# Designing a minibinder for a Bifidobacterium XRE family regulator

The target is an XRE family transcriptional regulator from Bifidobacterium, possibly a single domain of the full protein.

Target sequence: MNNPIKMWLSANHISYRQLATAMGQSPASISLKVNGQVGWNRNDLKFLKQRYGLSADFVLGFKTGDTTTGELPAIRKEACA

The starting binder is a 75-residue minibinder: SYSEKEIRKDLKALIKLMKKVGRRFGLDVKNLKSLSDAMNLVNKGVDKDPEGFEADPEAQEVQDKADEIKKKIKQ

The two are predicted to dock like this:
């Protein structure tokens, strides 16, 4: 399955554990959301936009069209310290 | 500083441990050669068995080791 957020995590070497810690969730919860088995809620989308600059369309997987070349968004490690 | 020799030693230990964990969870470890490979396999392990992988002490140890190597290289 081609999932942009999953590919983004891989390309930036971010484990589910790292993301889970940043988001106050469990790695299992992150895995389920990344794989489309559980939906991202609004707070999740807000966090990912604020911390990493990821659009909701990208995270939800609607968004191969914003990257016409298929390139992944530039990483912004922990946008806020 | 973190020398090339030390990096190579730490990567060998990481890969050995990740192969052990990966086999236990039925992951493909044939092409596991780098830090990036190990980090990707960690996520695949959670995907395959989220609760079991999180409860596995060696799965947590391999993530700790990968994080340490990543941090040292960045310095």
């Amino acid at each position: 399955m081609n999932n942009p957020i999953k590919m983004w995590l891989s390309a930036n070497h971010i484990s589910y554990r790292q993301l889970a810690t940043a988001m106050g969730q469990s790695p299992a919860s992150i895995s389920l959301k990344v794989n489309g088995q559980v939906g991202w809620n609004r707070n999740d989308l807000k966090f990912l936009k604020q911390r990493y600059g990821l659009s909701a369309d990208f995270v939800l997987g609607f968004k191969t069209g914003d990257t016409t070349t298929g390139e992944l968004p530039a990483i912004r490690k922990e946008a806020c310290a | 500083s973190y020398s090339e020799k030390e990096i190579r030693k730490d990567l060998k230990a990481l890969i050995k441990l990740m192969k052990k964990v990966g086999r236990r969870f039925g992951l493909d470890v044939k092409n596991l050669k780098s830090l990036s490979d190990a980090m990707n396999l960690v996520n695949k392990g959670v995907d395959k068995d989220p609760e079991g992988f999180e409860a596995d002490p060696e799965a947590q140890e391999v993530q700790d080791k990968a994080d340490e190597i990543k941090k040292k290289i960045k310095q």

The target site includes Lys6, Ser10, Tyr16, Arg17, Gln18, Pro27, Ala28, Ser31 and Asn35 in helices, and a loop running from His13 to Ser15. The binder faces it with helices 2 and 3 and the loop between them.

All structures and binding effects described here are computed, not observed. Each mutant is built from, and compared with, the best design so far, called the current lead. Substitutions are always in the binder, and target residues are identified as such.

## Helix 3 and the adjoining loop

What follows from changing glutamine 60 to lysine and glutamine 63 to aspartate? Gln60 hydrogen-bonds to target Arg17, and Gln63 rests against it.

Prediction: Modelled binding is far weaker. No reliable complex emerges, so contacts cannot explain the loss, and the starting design remains the lead.

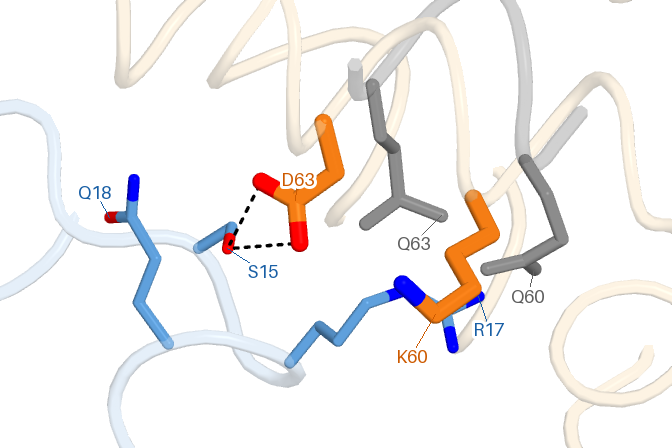
Glutamine 60 to lysine and glutamine 63 to aspartate near target Ser15, Arg17 and Gln18, with old side chains gray, new ones orange and target residues blue. Each close-up shows one of several predicted models, with close polar atoms joined by dashes; the text follows the consensus of the predictions, so the two can differ.

How does the binder fare with lysine 30 to serine, glutamate 54 to tyrosine and glutamine 63 to aspartate? Lys30 has no lasting target contact, Glu54 lies against target Pro27, and Gln63 against target Arg17.

Prediction: The modelled interface improves, and all three carry forward. Tyr54 touches both target Pro27 and Arg17, while Asp63 keeps its arginine contact and hydrogen-bonds to target Ser15. Ser30 stays unengaged. A broad aromatic ring plausibly suits the proline and arginine surfaces, though no substitution is tested alone.

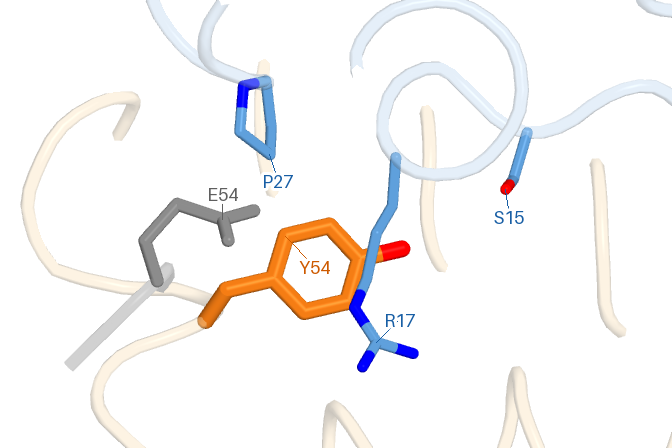
Glutamate 54 to tyrosine, with target Ser15, Arg17 and Pro27.

## Helix 2 and its surroundings

What about asparagine 43 to histidine with aspartate 67 to tyrosine? Asn43 hydrogen-bonds to the backbone of target Ile14 and Tyr16 and nestles against Ser15 and Tyr16. Asp67 now only grazes target Gln18.

Prediction: Predicted affinity decreases sharply. His43 reaches target Leu9 and Ser10 but drops the Tyr16 backbone bond, and Tyr67 remains marginal. Binder Val46 loses target Pro27, and binder Lys70 loses its bond to target His13. The larger ring at 43 may disturb how the helix sits.

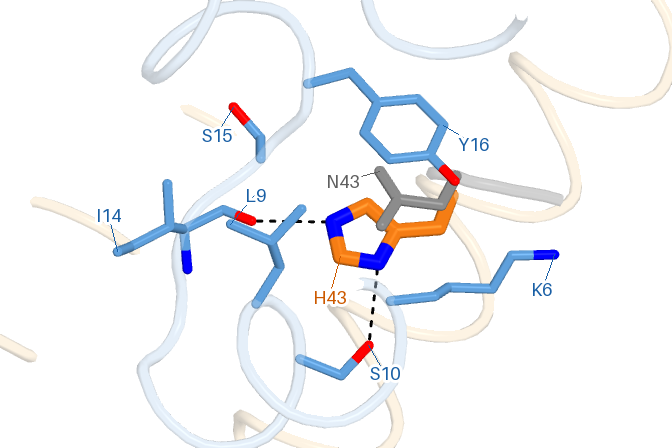
Asparagine 43 to histidine, with the old binder laid onto the new pose, near target Ser10, Ile14 and Tyr16.

What happens with valine 42 to leucine and lysine 44 to glutamate? Val42 just brushes target Ser15, and Lys44 has no stable partner on the target.

Prediction: This mutant is predicted to bind much more tightly and becomes the current lead. Neither position gains a contact, but binder Met39, Gln60 and Asp67 settle against target Ile14, Arg17 and Gln18, respectively. The effect seems indirect, perhaps because leucine and glutamate both favor helices.

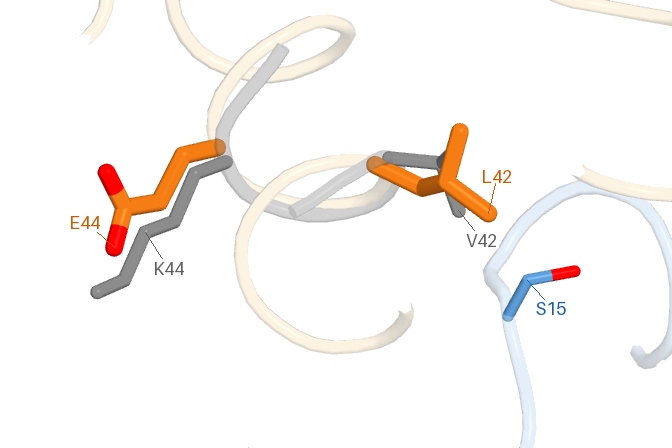
Valine 42 to leucine and lysine 44 to glutamate, with target Ser15.

How do valine 46 to asparagine and aspartate 67 to glutamate affect the complex? Val46 sits against target Tyr16 and Pro27, and Asp67 against target Gln18.

Prediction: The modelled interface deteriorates badly. Both positions keep their contacts and add hydrogen bonds, Asn46 to the target Pro27 backbone and Glu67 to target Gln18. However, binder Asn43 loses its backbone bond to target Ile14. Burying a polar amide against two rings may cost more than the new bonds repay.

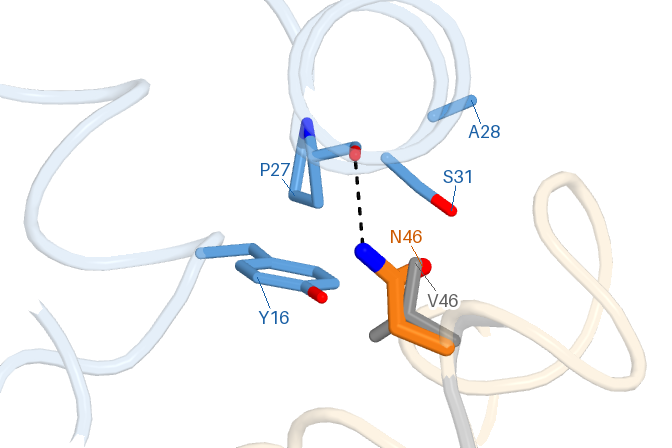
Valine 46 to asparagine, with target Tyr16, Pro27, Ala28 and Ser31.

What results from serine 36 to tyrosine, valine 46 to alanine and lysine 70 to alanine? Ser36 skims target Ser10 and His13, and Val46 covers target Tyr16 and Pro27. Lys70 hydrogen-bonds to target Gln18 and the His13 backbone.

Prediction: The mutant scores far below the current lead, with no dependable binding arrangement. Tyr36 might crowd the edge, or Ala46 leave a gap, but the causes cannot be separated.

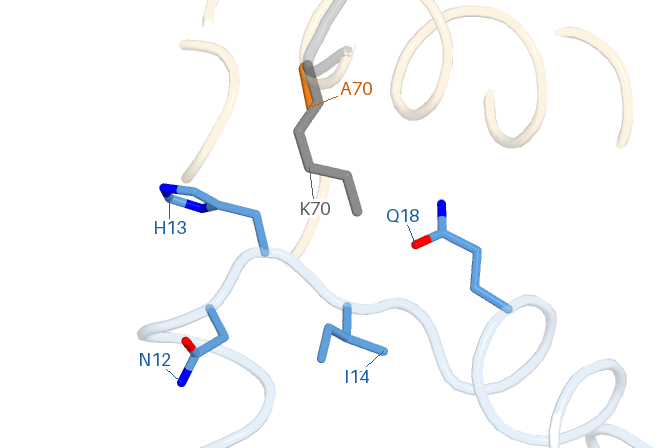
Lysine 70 to alanine, laid onto the earlier design's pose, near target Asn12, His13, Ile14 and Gln18.

## The flanks of the interface

And what of serine 34 to threonine, glutamine 60 to lysine and lysine 70 to alanine? Ser34 makes no consistent target contact, Gln60 leans on target Arg17, and Lys70 bonds to target His13 and Gln18.

Prediction: Predicted binding is stronger, and all three enter the lead. Thr34 stays unengaged, Lys60 lies along target Arg17, and Ala70 touches target His13. Binder Leu35 and Ser36 also engage His13, and binder Met39 reaches target Ser10, although binder Asn40 and Asn43 lose bonds to target Ser10 and Ile14, respectively. The smaller alanine may let the histidine settle in. Lys60 and Ala70 each appeared in a lower-scoring mutant, so the accompanying substitutions evidently matter.

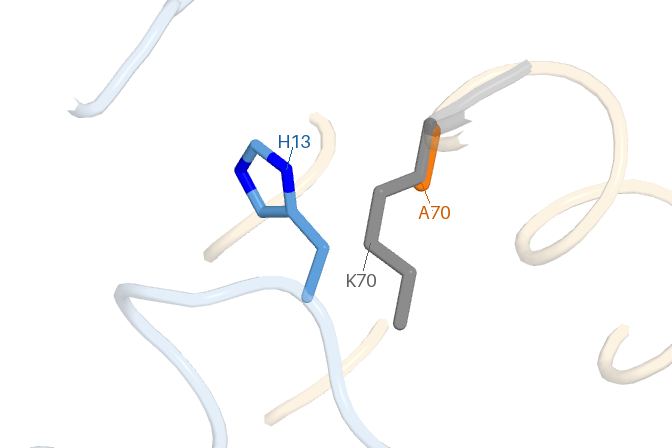
Lysine 70 to alanine beside target His13, with the old binder laid onto the new pose.

## Around target Tyr16 and Arg17

What is the effect of leucine 11 to tryptophan, asparagine 43 to serine and aspartate 64 to alanine? Leu11, in helix 1, has no regular target contact. Asn43 touches target Ser15 and Tyr16 and bonds to the latter's backbone, while Asp64 forms a salt bridge with target Arg17.

Prediction: Predicted affinity decreases greatly, and no convincing complex forms. Alanine cannot make the salt bridge, serine may fall short of the backbone, and tryptophan could strain the binder's fold.

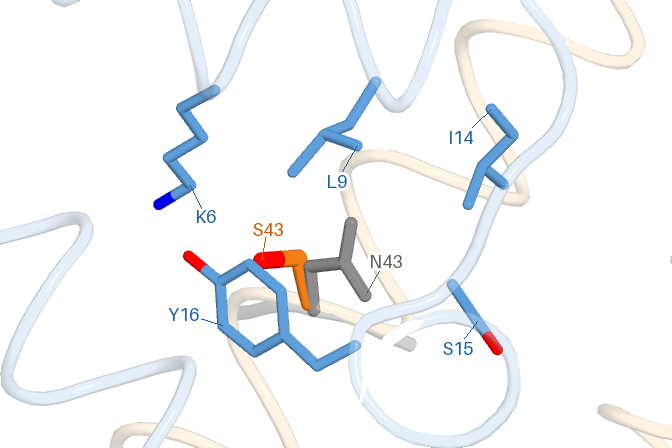
Asparagine 43 to serine, laid onto the earlier design's pose, near target Ile14, Ser15 and Tyr16.

Where do lysine 60 to glutamine, aspartate 63 to glutamine and lysine 74 to methionine take the design? Lys60 rests on target Arg17. Asp63 now forms a salt bridge with that arginine and hydrogen-bonds to target Ser15 and Gln18. Lys74 hardly reaches target Asn12.

Prediction: Modelled binding is much weaker. Gln63 keeps the Ser15 bond but gives up the salt bridge and the Gln18 bond. Gln60 hydrogen-bonds to target Arg17, binder Asp67 gains a salt bridge to it, and Met74 meets target Arg76. These gains apparently cannot replace a well-placed negative charge at 63.

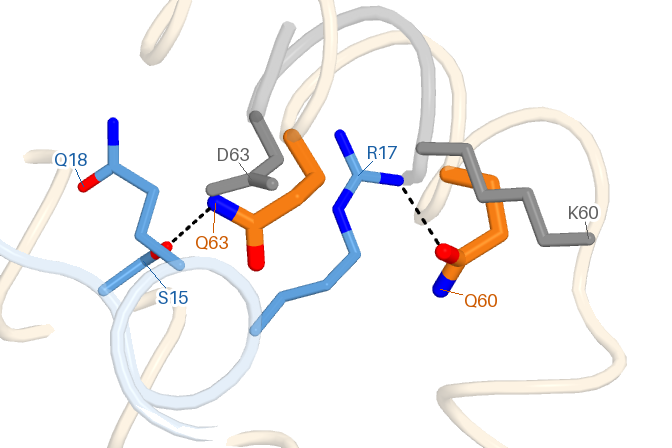
Aspartate 63 to glutamine and lysine 60 to glutamine, with target Ser15, Arg17 and Gln18.

What comes of valine 46 to isoleucine and aspartate 67 to methionine? Val46 contacts target Tyr16 and Pro27, and Asp67 contacts target Gln18.

Prediction: The pair scores well below the current lead. Both new residues keep the same partners, and binder Asp63 loses its bond to target Gln18. The contacts explain little here, though extra bulk or the lost charge may contribute.

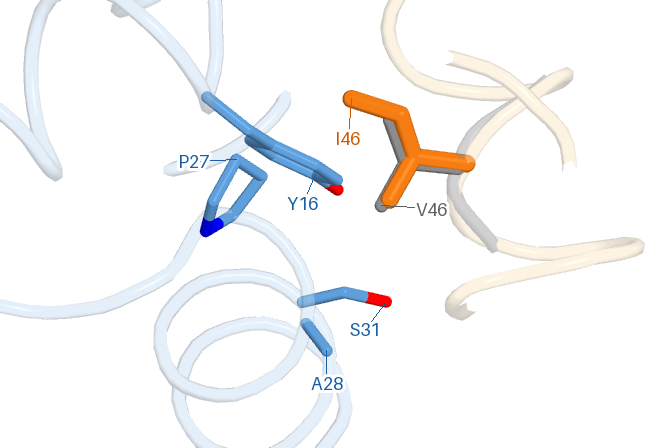
Valine 46 to isoleucine, with target Tyr16, Pro27, Ala28 and Ser31.

How does the design respond to glutamate 51 to glycine, aspartate 64 to glutamine and lysine 74 to glycine? Glu51 and Lys74 only graze target Ala28 and Asn12, respectively, while Asp64 pairs with target Arg17.

Prediction: The mutant is predicted to bind far more weakly, and its placement is uncertain. Neutral glutamine cannot form a salt bridge, and the glycines may loosen the binder.

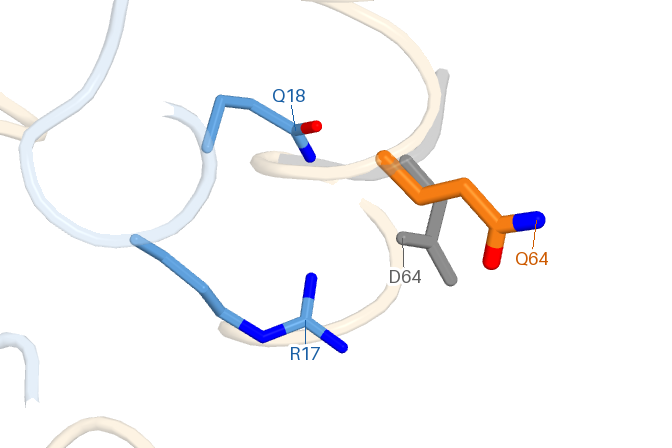
Aspartate 64 to glutamine, laid onto the earlier design's pose, with target Arg17 and Gln18.

What happens with asparagine 43 to tryptophan and aspartate 47 to tyrosine? Asn43 bonds to the target Tyr16 backbone. Asp47 forms a salt bridge with target Lys6 and hydrogen-bonds to target Tyr16, Ser31 and Asn35.

Prediction: The modelled interface deteriorates severely, leaving no trustworthy arrangement. Two large rings probably cannot fit where short polar side chains made such specific bonds.

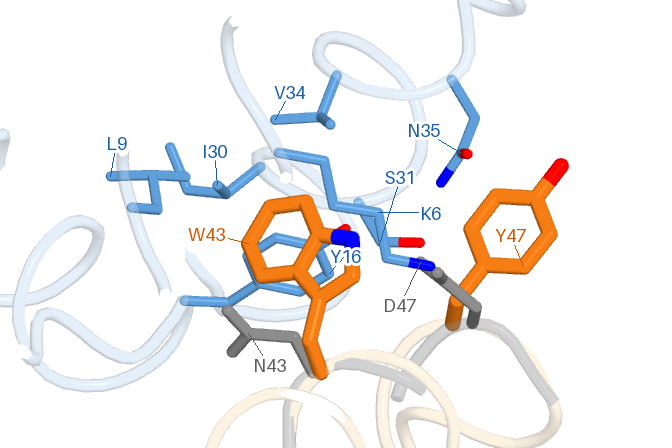
Asparagine 43 to tryptophan and aspartate 47 to tyrosine, laid onto the earlier design's pose, near target Lys6, Tyr16, Ser31 and Asn35.

## The rim and neighboring positions

What do serine 36 to lysine, glutamate 51 to alanine and isoleucine 73 to threonine do? Ser36 hydrogen-bonds to target His13 and the Ser10 backbone. Glu51 skims target Ala28, and Ile73 has no lasting target contact.

Prediction: Predicted affinity decreases markedly. Lys36 touches target His13 but makes neither bond, while positions 51 and 73 gain nothing. Binder Asn40 regains its bond to target Ser10, but binder Met39 and Ala70 lose target Ser10 and His13, respectively. This spot seems to suit a small hydroxyl group.

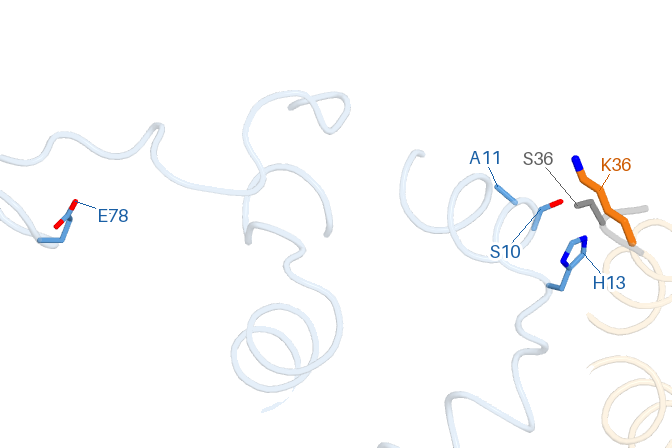
Serine 36 to lysine, with target Ser10, Ala11, His13 and Glu78.

What about isoleucine 7 to methionine, serine 36 to valine and aspartate 64 to threonine? Ile7 has no regular target partner, Ser36 bonds to target Ser10 and His13, and Asp64 pairs with target Arg17.

Prediction: This combination scores far below the current lead. The binder shifts, leaving Val36 faintly touching target Leu32, Gln37 and Val38, with Met7 and Thr64 unengaged. Binder Leu35 and Met39 lose contacts too. Removing polar anchors from both helices likely lets the binder slip.

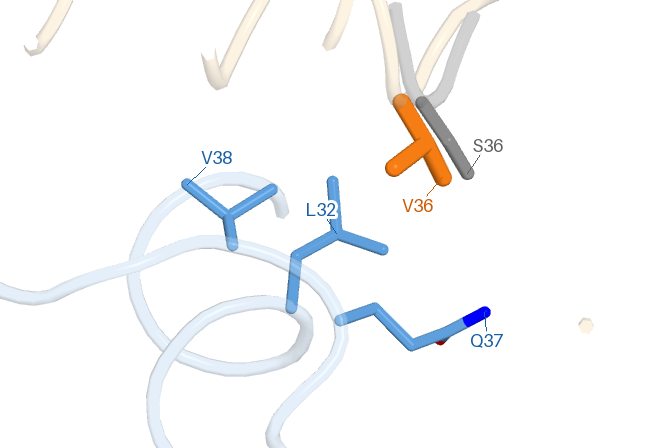
Serine 36 to valine, with the old binder laid onto the new pose, near target Leu32, Gln37 and Val38.

How do valine 46 to leucine, tyrosine 54 to glutamate and alanine 66 to methionine play out? Val46 and Tyr54 share target Pro27 and also touch target Tyr16 and Arg17, respectively. Ala66 has no consistent target contact.

Prediction: Predicted binding is much weaker, without a credible docked structure. Reshaping 46 while removing the ring at 54 may spoil the fit around the proline.

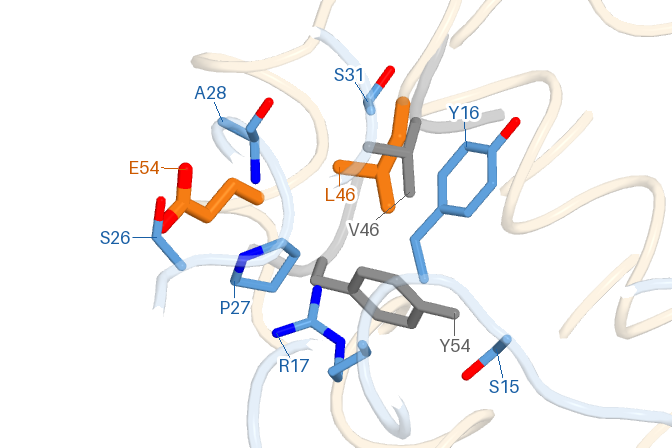
Valine 46 to leucine and tyrosine 54 to glutamate, near target Tyr16, Arg17 and Pro27.

What follows from threonine 34 to methionine, leucine 42 to valine and aspartate 63 to asparagine? Thr34 is unengaged, and Leu42 brushes target Ser15. Asp63 links target Ser15, Arg17 and Gln18.

Prediction: The mutant is predicted to bind much more weakly, and no reliable complex results. Asparagine keeps aspartate's shape without its charge, which may matter, as may undoing the earlier leucine substitution.

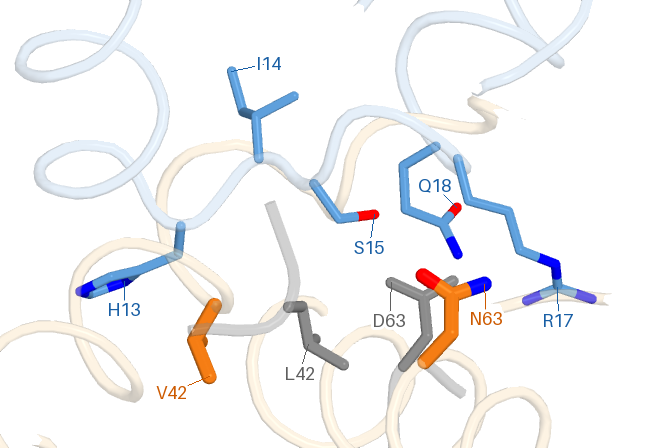
Aspartate 63 to asparagine and leucine 42 to valine, laid onto the earlier design's pose, near target Ser15, Arg17 and Gln18.

## What this target wants from a binder

The current lead is the best design overall, with a confidently modelled interface and far stronger predicted binding than the start. It carries the substituted residues Ser30, Thr34, Leu42, Glu44, Tyr54, Lys60, Asp63 and Ala70.

Its sequence is: SYSEKEIRKDLKALIKLMKKVGRRFGLDVSNLKTLSDAMNLLNEGVDKDPEGFYADPEAKEVDDKADEIAKKIKQ

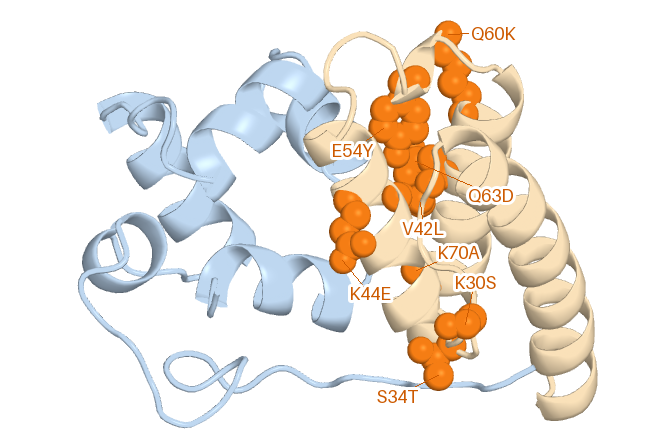
The final complex, with the target pale blue, the binder pale orange and side chains that differ from the start as orange spheres.

Because substitutions always come in groups, individual preferences are inferences. On helix 2, the predictions favor a small hydroxyl at 36 for target Ser10 and His13, methionine at 39 across the target loop, asparagine at 43 for the target Tyr16 backbone, and aspartate at 47 beside target Lys6. Leu42 and Glu44 appear to help indirectly.

Around target Pro27, they favor compact, nonpolar valine at 46 and an aromatic ring at 54. On helix 3, they favor aspartates at 63 and 64 for target Arg17 and at 67 beside target Gln18, with a small residue at 70 against target His13.

They weigh against neutralizing those aspartates, enlarging 36, 43 or 47, and altering the size or polarity of 46. Extra hydrogen bonds alone do not ensure tighter predicted binding.